Researcher: How does the starting design sit? It is a 79-residue minibinder against a bacterial THAP4-like heme-binding beta-barrel domain-containing protein.

Target sequence: MEPVTKDYGLSLLPPFQCFMGQWEGLCKTFGLDGNFLEASAVHANIYWITPKIWHFHEHFENLYGYGEAVFHSDIKVTGKTCYAEDAQLKLHGTELIPYNYIFKVESTVSQSVIFNNHYFIDPNNRRIITHKLRDGESYIFQIQDFVRVA

Starting design: MASRSEAVAAFEALFADIEKFVRARYDPDNTRFVADDAMADFMEFLEKGGFSARVRRRLLRRYYRRMRELRKELRRRRR

Here is the predicted structure of the unmutated complex.
């Protein structure tokens, strides 16, 4: 069954604008066999720095028993795509259709690759399906559900 | 077909390596890659080890316990 195409609450926004705001979420982690491994609270703060550069900040409260984990990036936008690169990572993102985005994050330090597929259920609710690989081999899946709080 | 004792010994050897690079790269403000790399090493170990479901669950619990202990130690020893 296809997603409902007449979600009357959704408005068209410029690419990536729908991400802006403060979000509270839960990240569930699964092994390759689908076994549940853990859940972590996660917080996101996302905003435009300039009309063409946005800041993405995610904070996991307890990831993999390791504890607090942070990801952040300043990301450049061109039309429906975005890009970031620094000494540790390369990030490409694309709007596939309104409210559906895919990101590829590649580590320049290790052979790790992360695919994040973002689905907006409505303007205030989004889901991320995450697939993590090392050396071309999958090792973990995650589902993150976020609610906008500001 | 590894015994439980052999599986735990192999895990401890792996975790010793994980511990070394976690200690070397520990930064409470920039931890995502370290956490991911450690988890990738462990999940690869589980995948390639041929362990029973019971042993895999035991090793998983052990990883989380050992990692939590390591994190507590690192936070106590910072000066």
């Amino acid at each position: 069954m296809e997603p409902v195409t007449k979600d009357y609450g959704l408005s068209l926004l410029p690419p990536f604008q729908c991400f802006m705001g403060q979000w509270e979420g839960l990240c569930k982690t699964f092994g390759l066999d689908g076994n549940f491994l853990e859940a972590s609270a996660v917080h996101a703060n996302i905003y435009w720095i300039t009309p063409k550069i946005w800041h993405f900040h995610e904070h996991f409260e307890n990831l993999y028993g390791y504890g607090e984990a942070v990801f952040h990036s300043d990301i450049k936008v061109t039309g429906k795509t975005c890009y970031a690169e620094d000494a540790q990572l390369k990030l490409h993102g694309t709007e596939l259709i309104p409210y559906n985005y895919i990101f590829k994050v590649e580590s320049t330090v290790s052979q790790s690759v992360i695919f994040n597929n973002h689905y907006f259920i409505d303007p205030n609710n989004r889901r991320i399906i995450t697939h993590k690989l090392r050396d071309g081999e999958s090792y973990i899946f995650q589902i993150q559900d976020f609610v906008r709080v500001a | 077909m590894a015994s439980r004792s052999e599986a735990v010994a192999a895990f401890e050897a792996l975790f010793a390596d994980i511990e070394k690079f976690v200690r070397a790269r520990y930064d409470p403000d920039n931890t995502r890659f370290v956490a991911d790399d450690a988890m990738a090493d462990f999940m690869e170990f589980l995948e390639k080890g041929g362990f029973s479901a019971r042993v895999r669950r035991r090793l998983l619990r052990r990883y989380y316990r050992r990692m939590r202990e390591l994190r507590k130690e690192l936070r106590r020893r910072r000066r």

Modeller: The structures and outcomes here are all computed predictions, not measurements. Binder helix 2 lies against the barrel, with Phe33 touching target Gln88 and Leu89, Asp36 pairing with target Lys132, and Asp37 and Asp41 with target Arg134. Helix 3 rests on the target loop from Tyr64 to Gly67. This design is our first template, the running best against which a candidate is compared.

Researcher: What about Asp29 to Glu, in the loop before helix 2, with Arg32 to Glu in that helix?

Modeller: The candidate ranks better and becomes the template. Arg32 puts a positive charge near target Lys132, whereas Glu32 forms a salt bridge with it and a backbone hydrogen bond with target Val70. Position 29 goes from grazing Val70 to a backbone hydrogen bond with target His72. Turning repulsion into attraction plausibly helps, though neither substitution is tested alone.

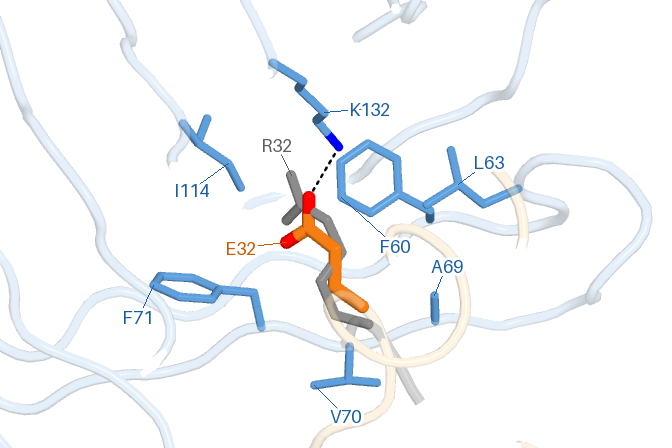
Arg32 to Glu near target Phe71 and Lys132, with the old side chain gray, the new one orange and target residues blue. Dashes in these pictures mark polar contacts in a single prediction; the text goes by what most predictions agree on, which may be fewer bonds.

Researcher: Next, Glu29 to Gln and Thr31 to Ile in the loop, with Asp36 to Leu and Asp41 to Glu in helix 2?

Modeller: That ranks far worse, with no reliable placement on the target. In the template, Thr31 hydrogen-bonds to the target backbone at Glu68 and Val70, while Asp36 bonds to target Tyr64 and Lys132. Ile and Leu side chains cannot make those polar links, which may outweigh the milder changes at 29 and 41.

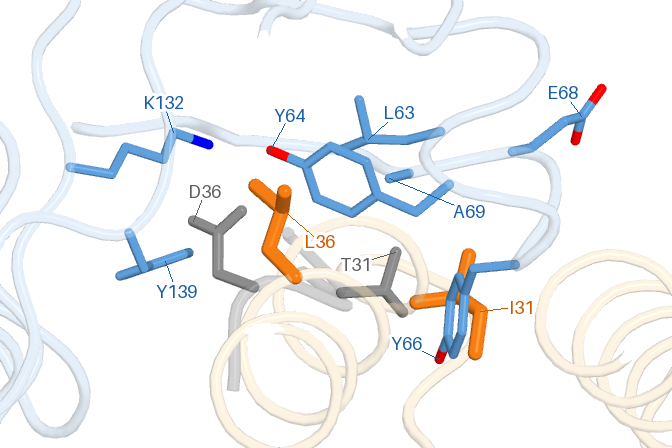
Asp36 to Leu and Thr31 to Ile, overlaid on the template's pose near target Tyr64, Glu68 and Lys132.

Researcher: And Glu32 to Val with Phe33 to Tyr, early in helix 2?

Modeller: Binding is predicted to weaken sharply, and the binder's position becomes uncertain. Val cannot keep Glu32's salt bridge to target Lys132. Phe33 nestles among target Leu89, Val105 and Ile114, a greasy patch that may not welcome a hydroxyl.

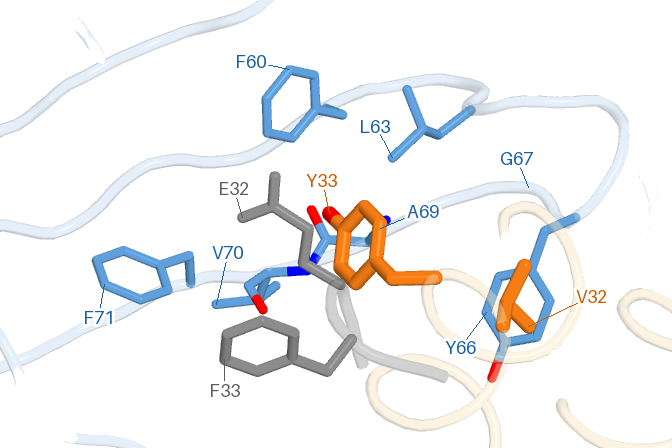
Phe33 to Tyr and Glu32 to Val, overlaid on the template's pose near target Phe60, Val70 and Phe71.

Researcher: Further along helix 2, Met39 to Tyr and Ala40 to Met?

Modeller: This candidate ranks worse. Tyr39 adds target Ile140 to the existing Tyr64 contact, and Met40 reaches beyond target Arg134 and Tyr139 to Ser112, Lys132 and Ile140. Binder Asp37 gains a backbone bond to Arg134, while Asp36 loses one to Tyr139. The contacts don't clearly explain the decline.

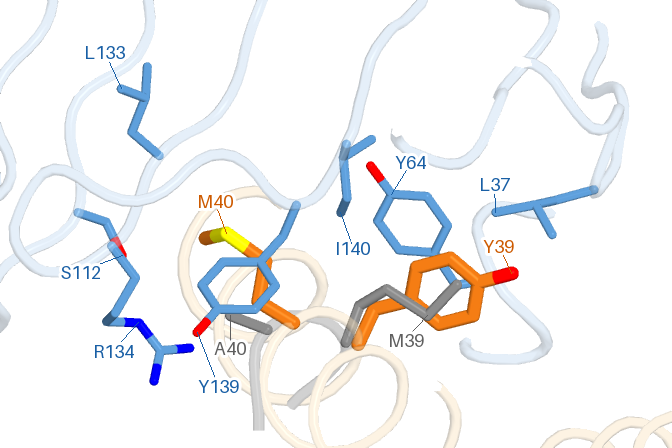
Ala40 to Met and Met39 to Tyr beside target Arg134, Tyr139 and Ile140.

Researcher: Take Met39 to Phe and Ala40 to Tyr, plus Met67 to Ser and Arg68 to Thr in helix 3.

Modeller: Together they are predicted to diminish binding greatly. Phe39 trades target Tyr64 for Leu37 and Ile140, and Tyr40 keeps the same partners as Ala. Ser67 gives up methionine's hold on target Gly65 and Tyr66. Although Thr68 now reaches Tyr66, binder Thr31 and Val34 no longer lie against it. Uncovering that ring may be the cost.

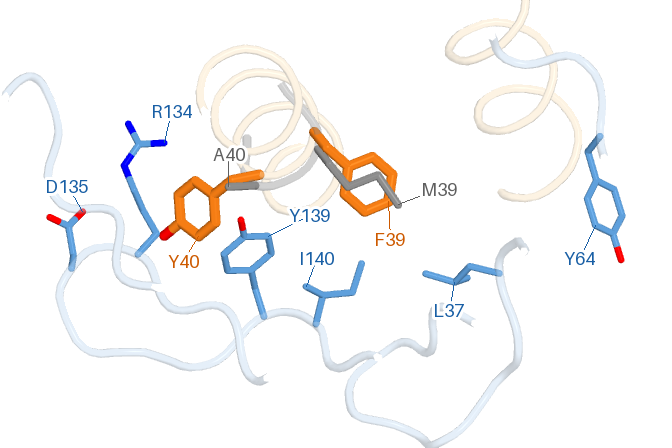
Met39 to Phe and Ala40 to Tyr near target Leu37, Arg134 and Tyr139.

Researcher: How about Glu29 to Pro and Glu32 to Leu?

Modeller: The ranking is far worse, and no dependable binding arrangement emerges. Proline restricts the backbone where Glu29 bonds to target His72, and Leu removes the charge facing target Lys132. Either could be responsible.

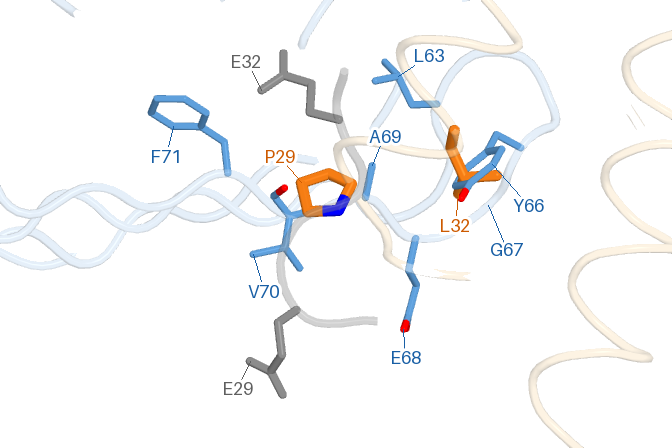
Glu32 to Leu and Glu29 to Pro, overlaid on the template's pose near target Val70 and Phe71.

Researcher: Thr31 to Val in the loop, with Glu47 to Arg late in helix 2?

Modeller: Predicted binding weakens greatly. Position 47 has no lasting target contact either way. Val resembles Thr in shape but lacks its hydroxyl, and it loses the links to target Tyr66, Glu68 and Val70. The backbone bonds of binder Glu29 and Glu32 go too, suggesting that the hydroxyl helps seat this whole stretch.

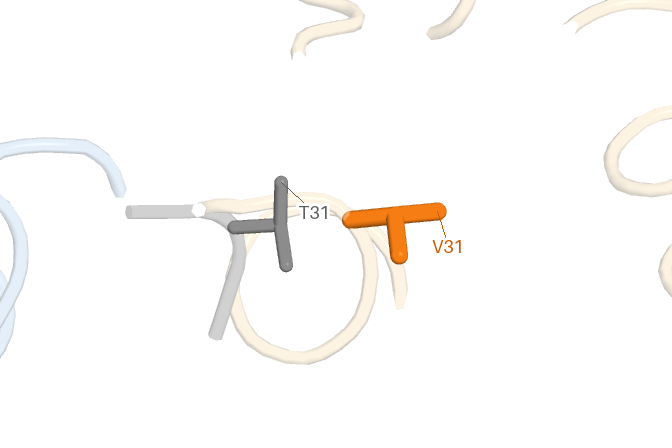
Thr31 to Val, with the old binder overlaid on the new pose and no target residue near enough to draw.

Researcher: What of Phe33 to Ala and Asp41 to Tyr, both in helix 2?

Modeller: They rank far worse, leaving the complex unresolved. Ala is probably too small to cover the patch around target Val105 and Ile114, and Tyr cannot replace Asp41's salt bridge with target Arg134.

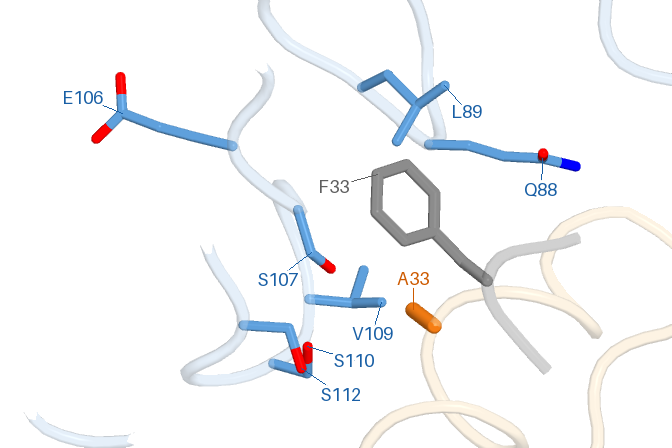
Phe33 to Ala near target Leu89, Ser107 and Ser112.

Researcher: In the same helix, Val34 to Tyr, Ala35 to Met, Asp37 to Glu and Met43 to Leu?

Modeller: A large drop in binding is predicted, with no trustworthy docking. Val34 and Ala35 sit against target Tyr66, where larger side chains may crowd. Glu keeps Asp37's charge but could overshoot its hydrogen bonds to target Ser110 and Ser112. Leu might also fit target Leu37 and Tyr139 less well than the flexible Met43.

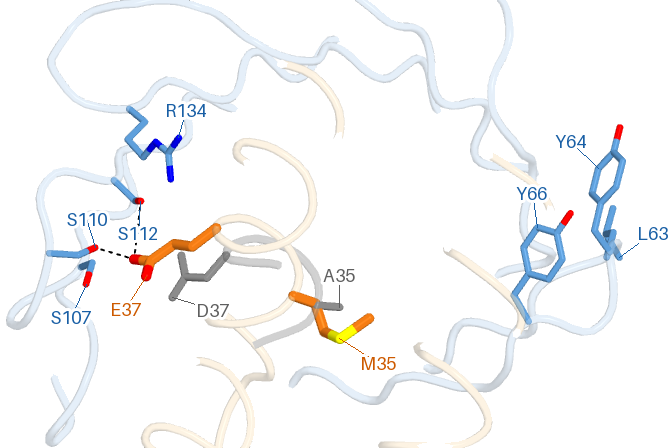
Asp37 to Glu and Ala35 to Met near target Tyr66, Ser110 and Ser112.

Researcher: In helix 3, binder Tyr64 to Lys and Arg71 to Met?

Modeller: These are predicted to strengthen binding, and both enter the template. Where the tyrosine hydrogen-bonds to target Glu38, Lys64 forms a salt bridge and also bonds to the backbone of target Leu37. Binder Leu60 now touches Leu37 too. Met71 keeps arginine's contact with target Tyr66 but drops Gly67. Charge pairing may contribute, but the pair shares the credit.

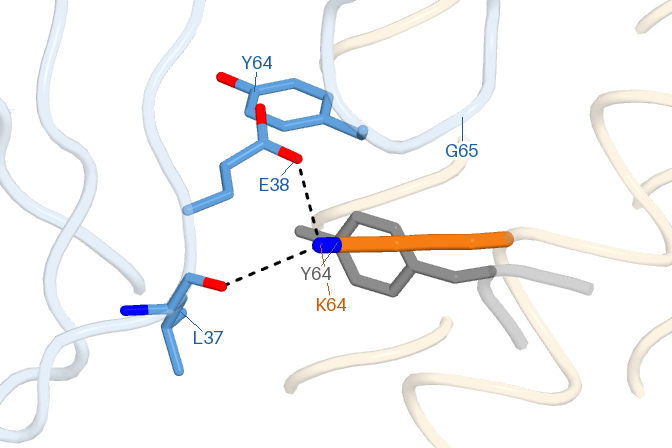
Binder Tyr64 to Lys beside target Leu37, Glu38 and Gly65.

Researcher: Now Arg25 to Leu in helix 1, with Phe33 to Ile, Asp37 to Tyr and Met39 to Trp?

Modeller: This set ranks far worse, and where it would bind is unclear. Arg25 only brushes the target, so the others are likelier causes. Ile lacks Phe33's flat ring, Tyr cannot mimic Asp37's compact acid between target Ser110, Ser112 and Arg134, and Trp adds bulk beside target Tyr64.

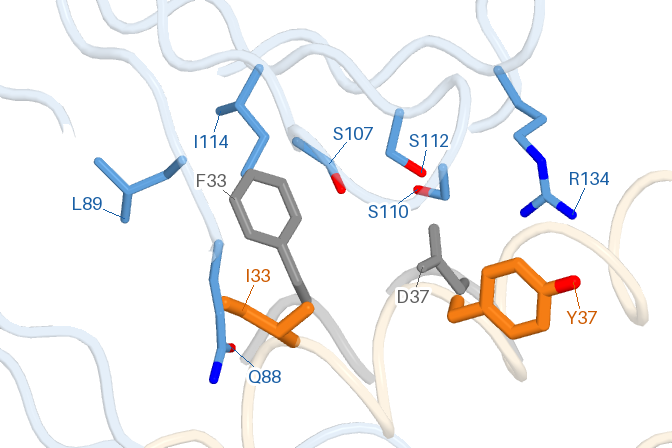
Phe33 to Ile and Asp37 to Tyr, overlaid on the template's pose near target Ser112, Ile114 and Arg134.

Researcher: Phe33 to Leu, with Lys64 to Glu, Met67 to Arg and Met71 to Phe in helix 3?

Modeller: The prediction is much weaker binding, without a credible placement. Glu64 would face the like charge of target Glu38, and Leu33 may underfill the patch at target Val105 and Ile114. Both methionines against target Tyr66 change as well, so the blame cannot be divided.

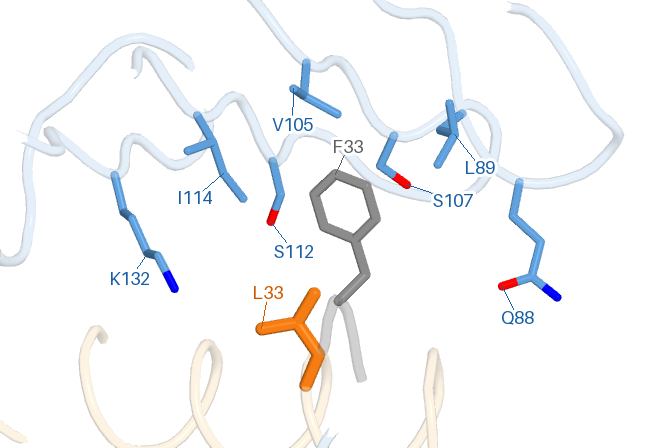
Phe33 to Leu, overlaid on the template's pose near target Val105, Ser107 and Ile114.

Researcher: And Thr31 to Leu with Lys64 to Gly?

Modeller: It ranks far worse, and the binder shifts. Leu31 lets go of target Tyr66 and Val70, while Gly64 has no side chain to reach target Glu38. Binder Glu32 loses its Val70 bond and Lys132 salt bridge, again consistent with Thr31 holding this stretch in register.

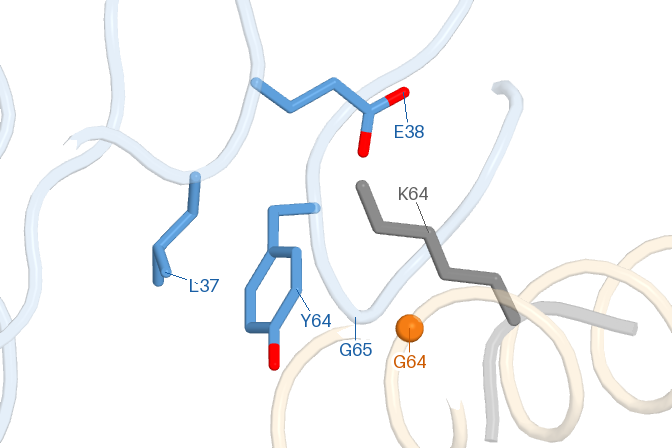
Lys64 to Gly near target Leu37, Glu38 and Gly65.

Researcher: Asp27 to Ile in the loop, with Asp37 to Leu?

Modeller: Binding is predicted to diminish steeply, and no convincing complex forms. Asp27 hydrogen-bonds to target Gln88, and Asp37 engages target Ser110, Ser112 and Arg134. Hydrocarbon side chains would probably leave these polar partners unsatisfied.

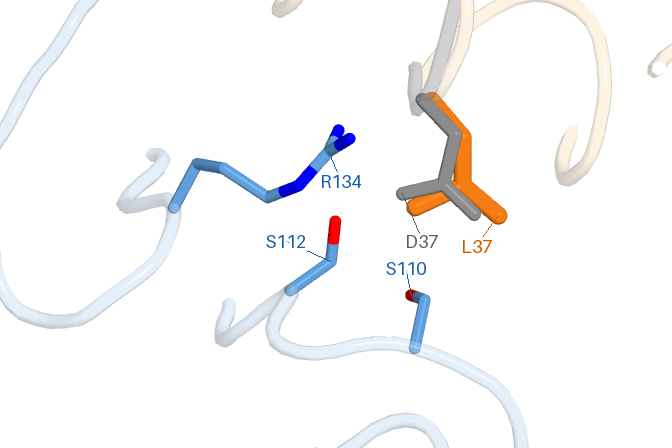
Asp37 to Leu, overlaid on the template's pose near target Ser110, Ser112 and Arg134.

Researcher: Consider Pro28 to Gln in the loop, Met39 to Phe, and Ala53 to Pro and Met71 to His in helix 3.

Modeller: The combination is predicted to boost binding and becomes the template. Pro28 only skims target Val70, whereas Gln28 hydrogen-bonds to target Gln88, replacing binder Asp27 there. Phe39 keeps target Tyr64 and adds hydrophobic Leu37 and Ile140. His71 extends from target Tyr66 to Gly67 and bonds to the Glu68 backbone. Position 53 stays off the interface. Lys64 loses its salt bridge, so that pairing seems dispensable. Phe39 also appears in an earlier, lower-ranked candidate, so its company evidently matters.

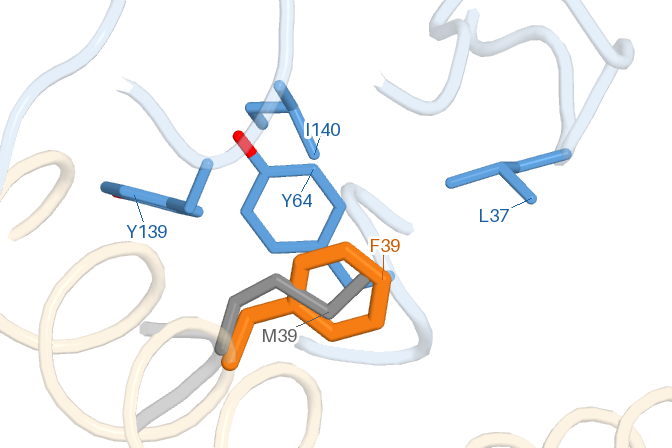
Met39 to Phe among target Leu37, Tyr64, Tyr139 and Ile140.

Researcher: What about Glu29 to Ile, Glu32 to Pro, Val34 to Ala and Arg68 to His?

Modeller: That ranks worse. Ile29 leaves target His72. Pro32 still touches target Phe71 but, with neither charge nor backbone NH, lacks the Lys132 and Val70 bonds. Ala34 hardly reaches target Tyr66, while His68 preserves the backbone bond to target Gly65. Binder Gln28 loses Gln88 too, suggesting a loosened loop.

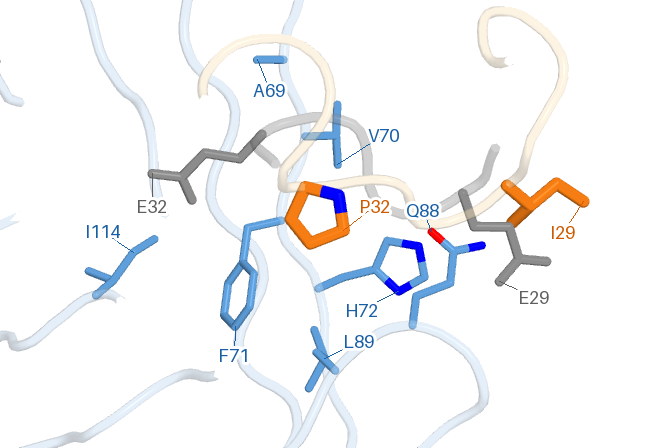
Glu32 to Pro and Glu29 to Ile near target Val70, Phe71 and His72.

Researcher: Thr31 to Phe, Asp37 to Asn, Phe39 to Gly and Ala40 to Val?

Modeller: The candidate ranks far worse and cannot be placed with confidence. It removes Thr31's hydroxyl near target Val70, Asp37's charge opposite target Arg134, and Phe39's ring against target Leu37 and Ile140. Val40 adds branching beside target Tyr139. Any of these could contribute.

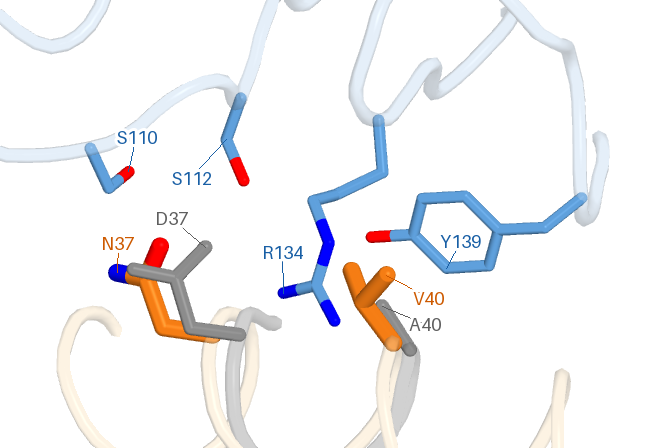
Asp37 to Asn and Ala40 to Val, overlaid on the template's pose near target Ser110, Arg134 and Tyr139.

Researcher: Which design is best overall?

Modeller: The current template, which ranks far better than the start and has a confidently predicted interface. It carries Pro28 to Gln, Asp29 to Glu, Arg32 to Glu, Met39 to Phe, Ala53 to Pro, Tyr64 to Lys and Arg71 to His.

Final design: MASRSEAVAAFEALFADIEKFVRARYDQENTEFVADDAFADFMEFLEKGGFSPRVRRRLLRRYKRRMRELHKELRRRRR

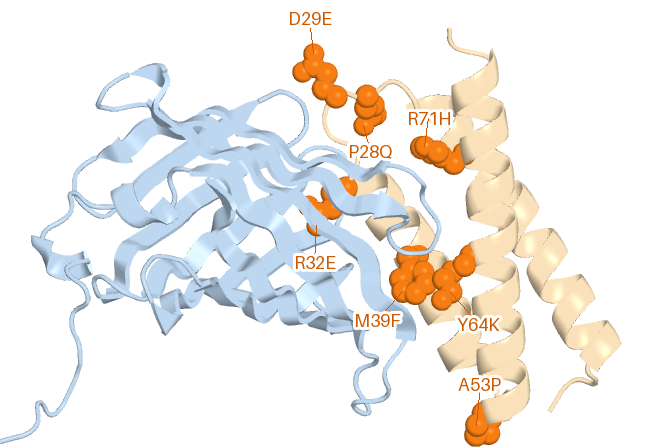
The final complex, with the target pale blue, the binder pale orange and side chains that differ from the start as orange spheres.

Researcher: So what does this target want from a binder?

Modeller: The predictions favor an acidic helix 2, with Glu32 and Asp36 facing target Lys132, and Asp37 and Asp41 facing target Arg134. They favor Thr31, whose hydroxyl bonds to the target strand at Val70, and polar Gln28 and Glu29 near target Gln88 and His72. Hydrophobic contact comes from Phe33 by target Val105 and Ile114, and from Phe39 and Met43 by target Leu37 and Ile140. Val34, Ala35, Met67 and His71 surround target Tyr66, with Lys64 against the same loop.

Since substitutions come in groups, individual roles remain inferences. Still, the predictions argue against hydrophobic replacements at 29, 31, 32, 36 and 37, against exchanging Phe33 even for a close relative, and against anything bulkier than Ala at 40.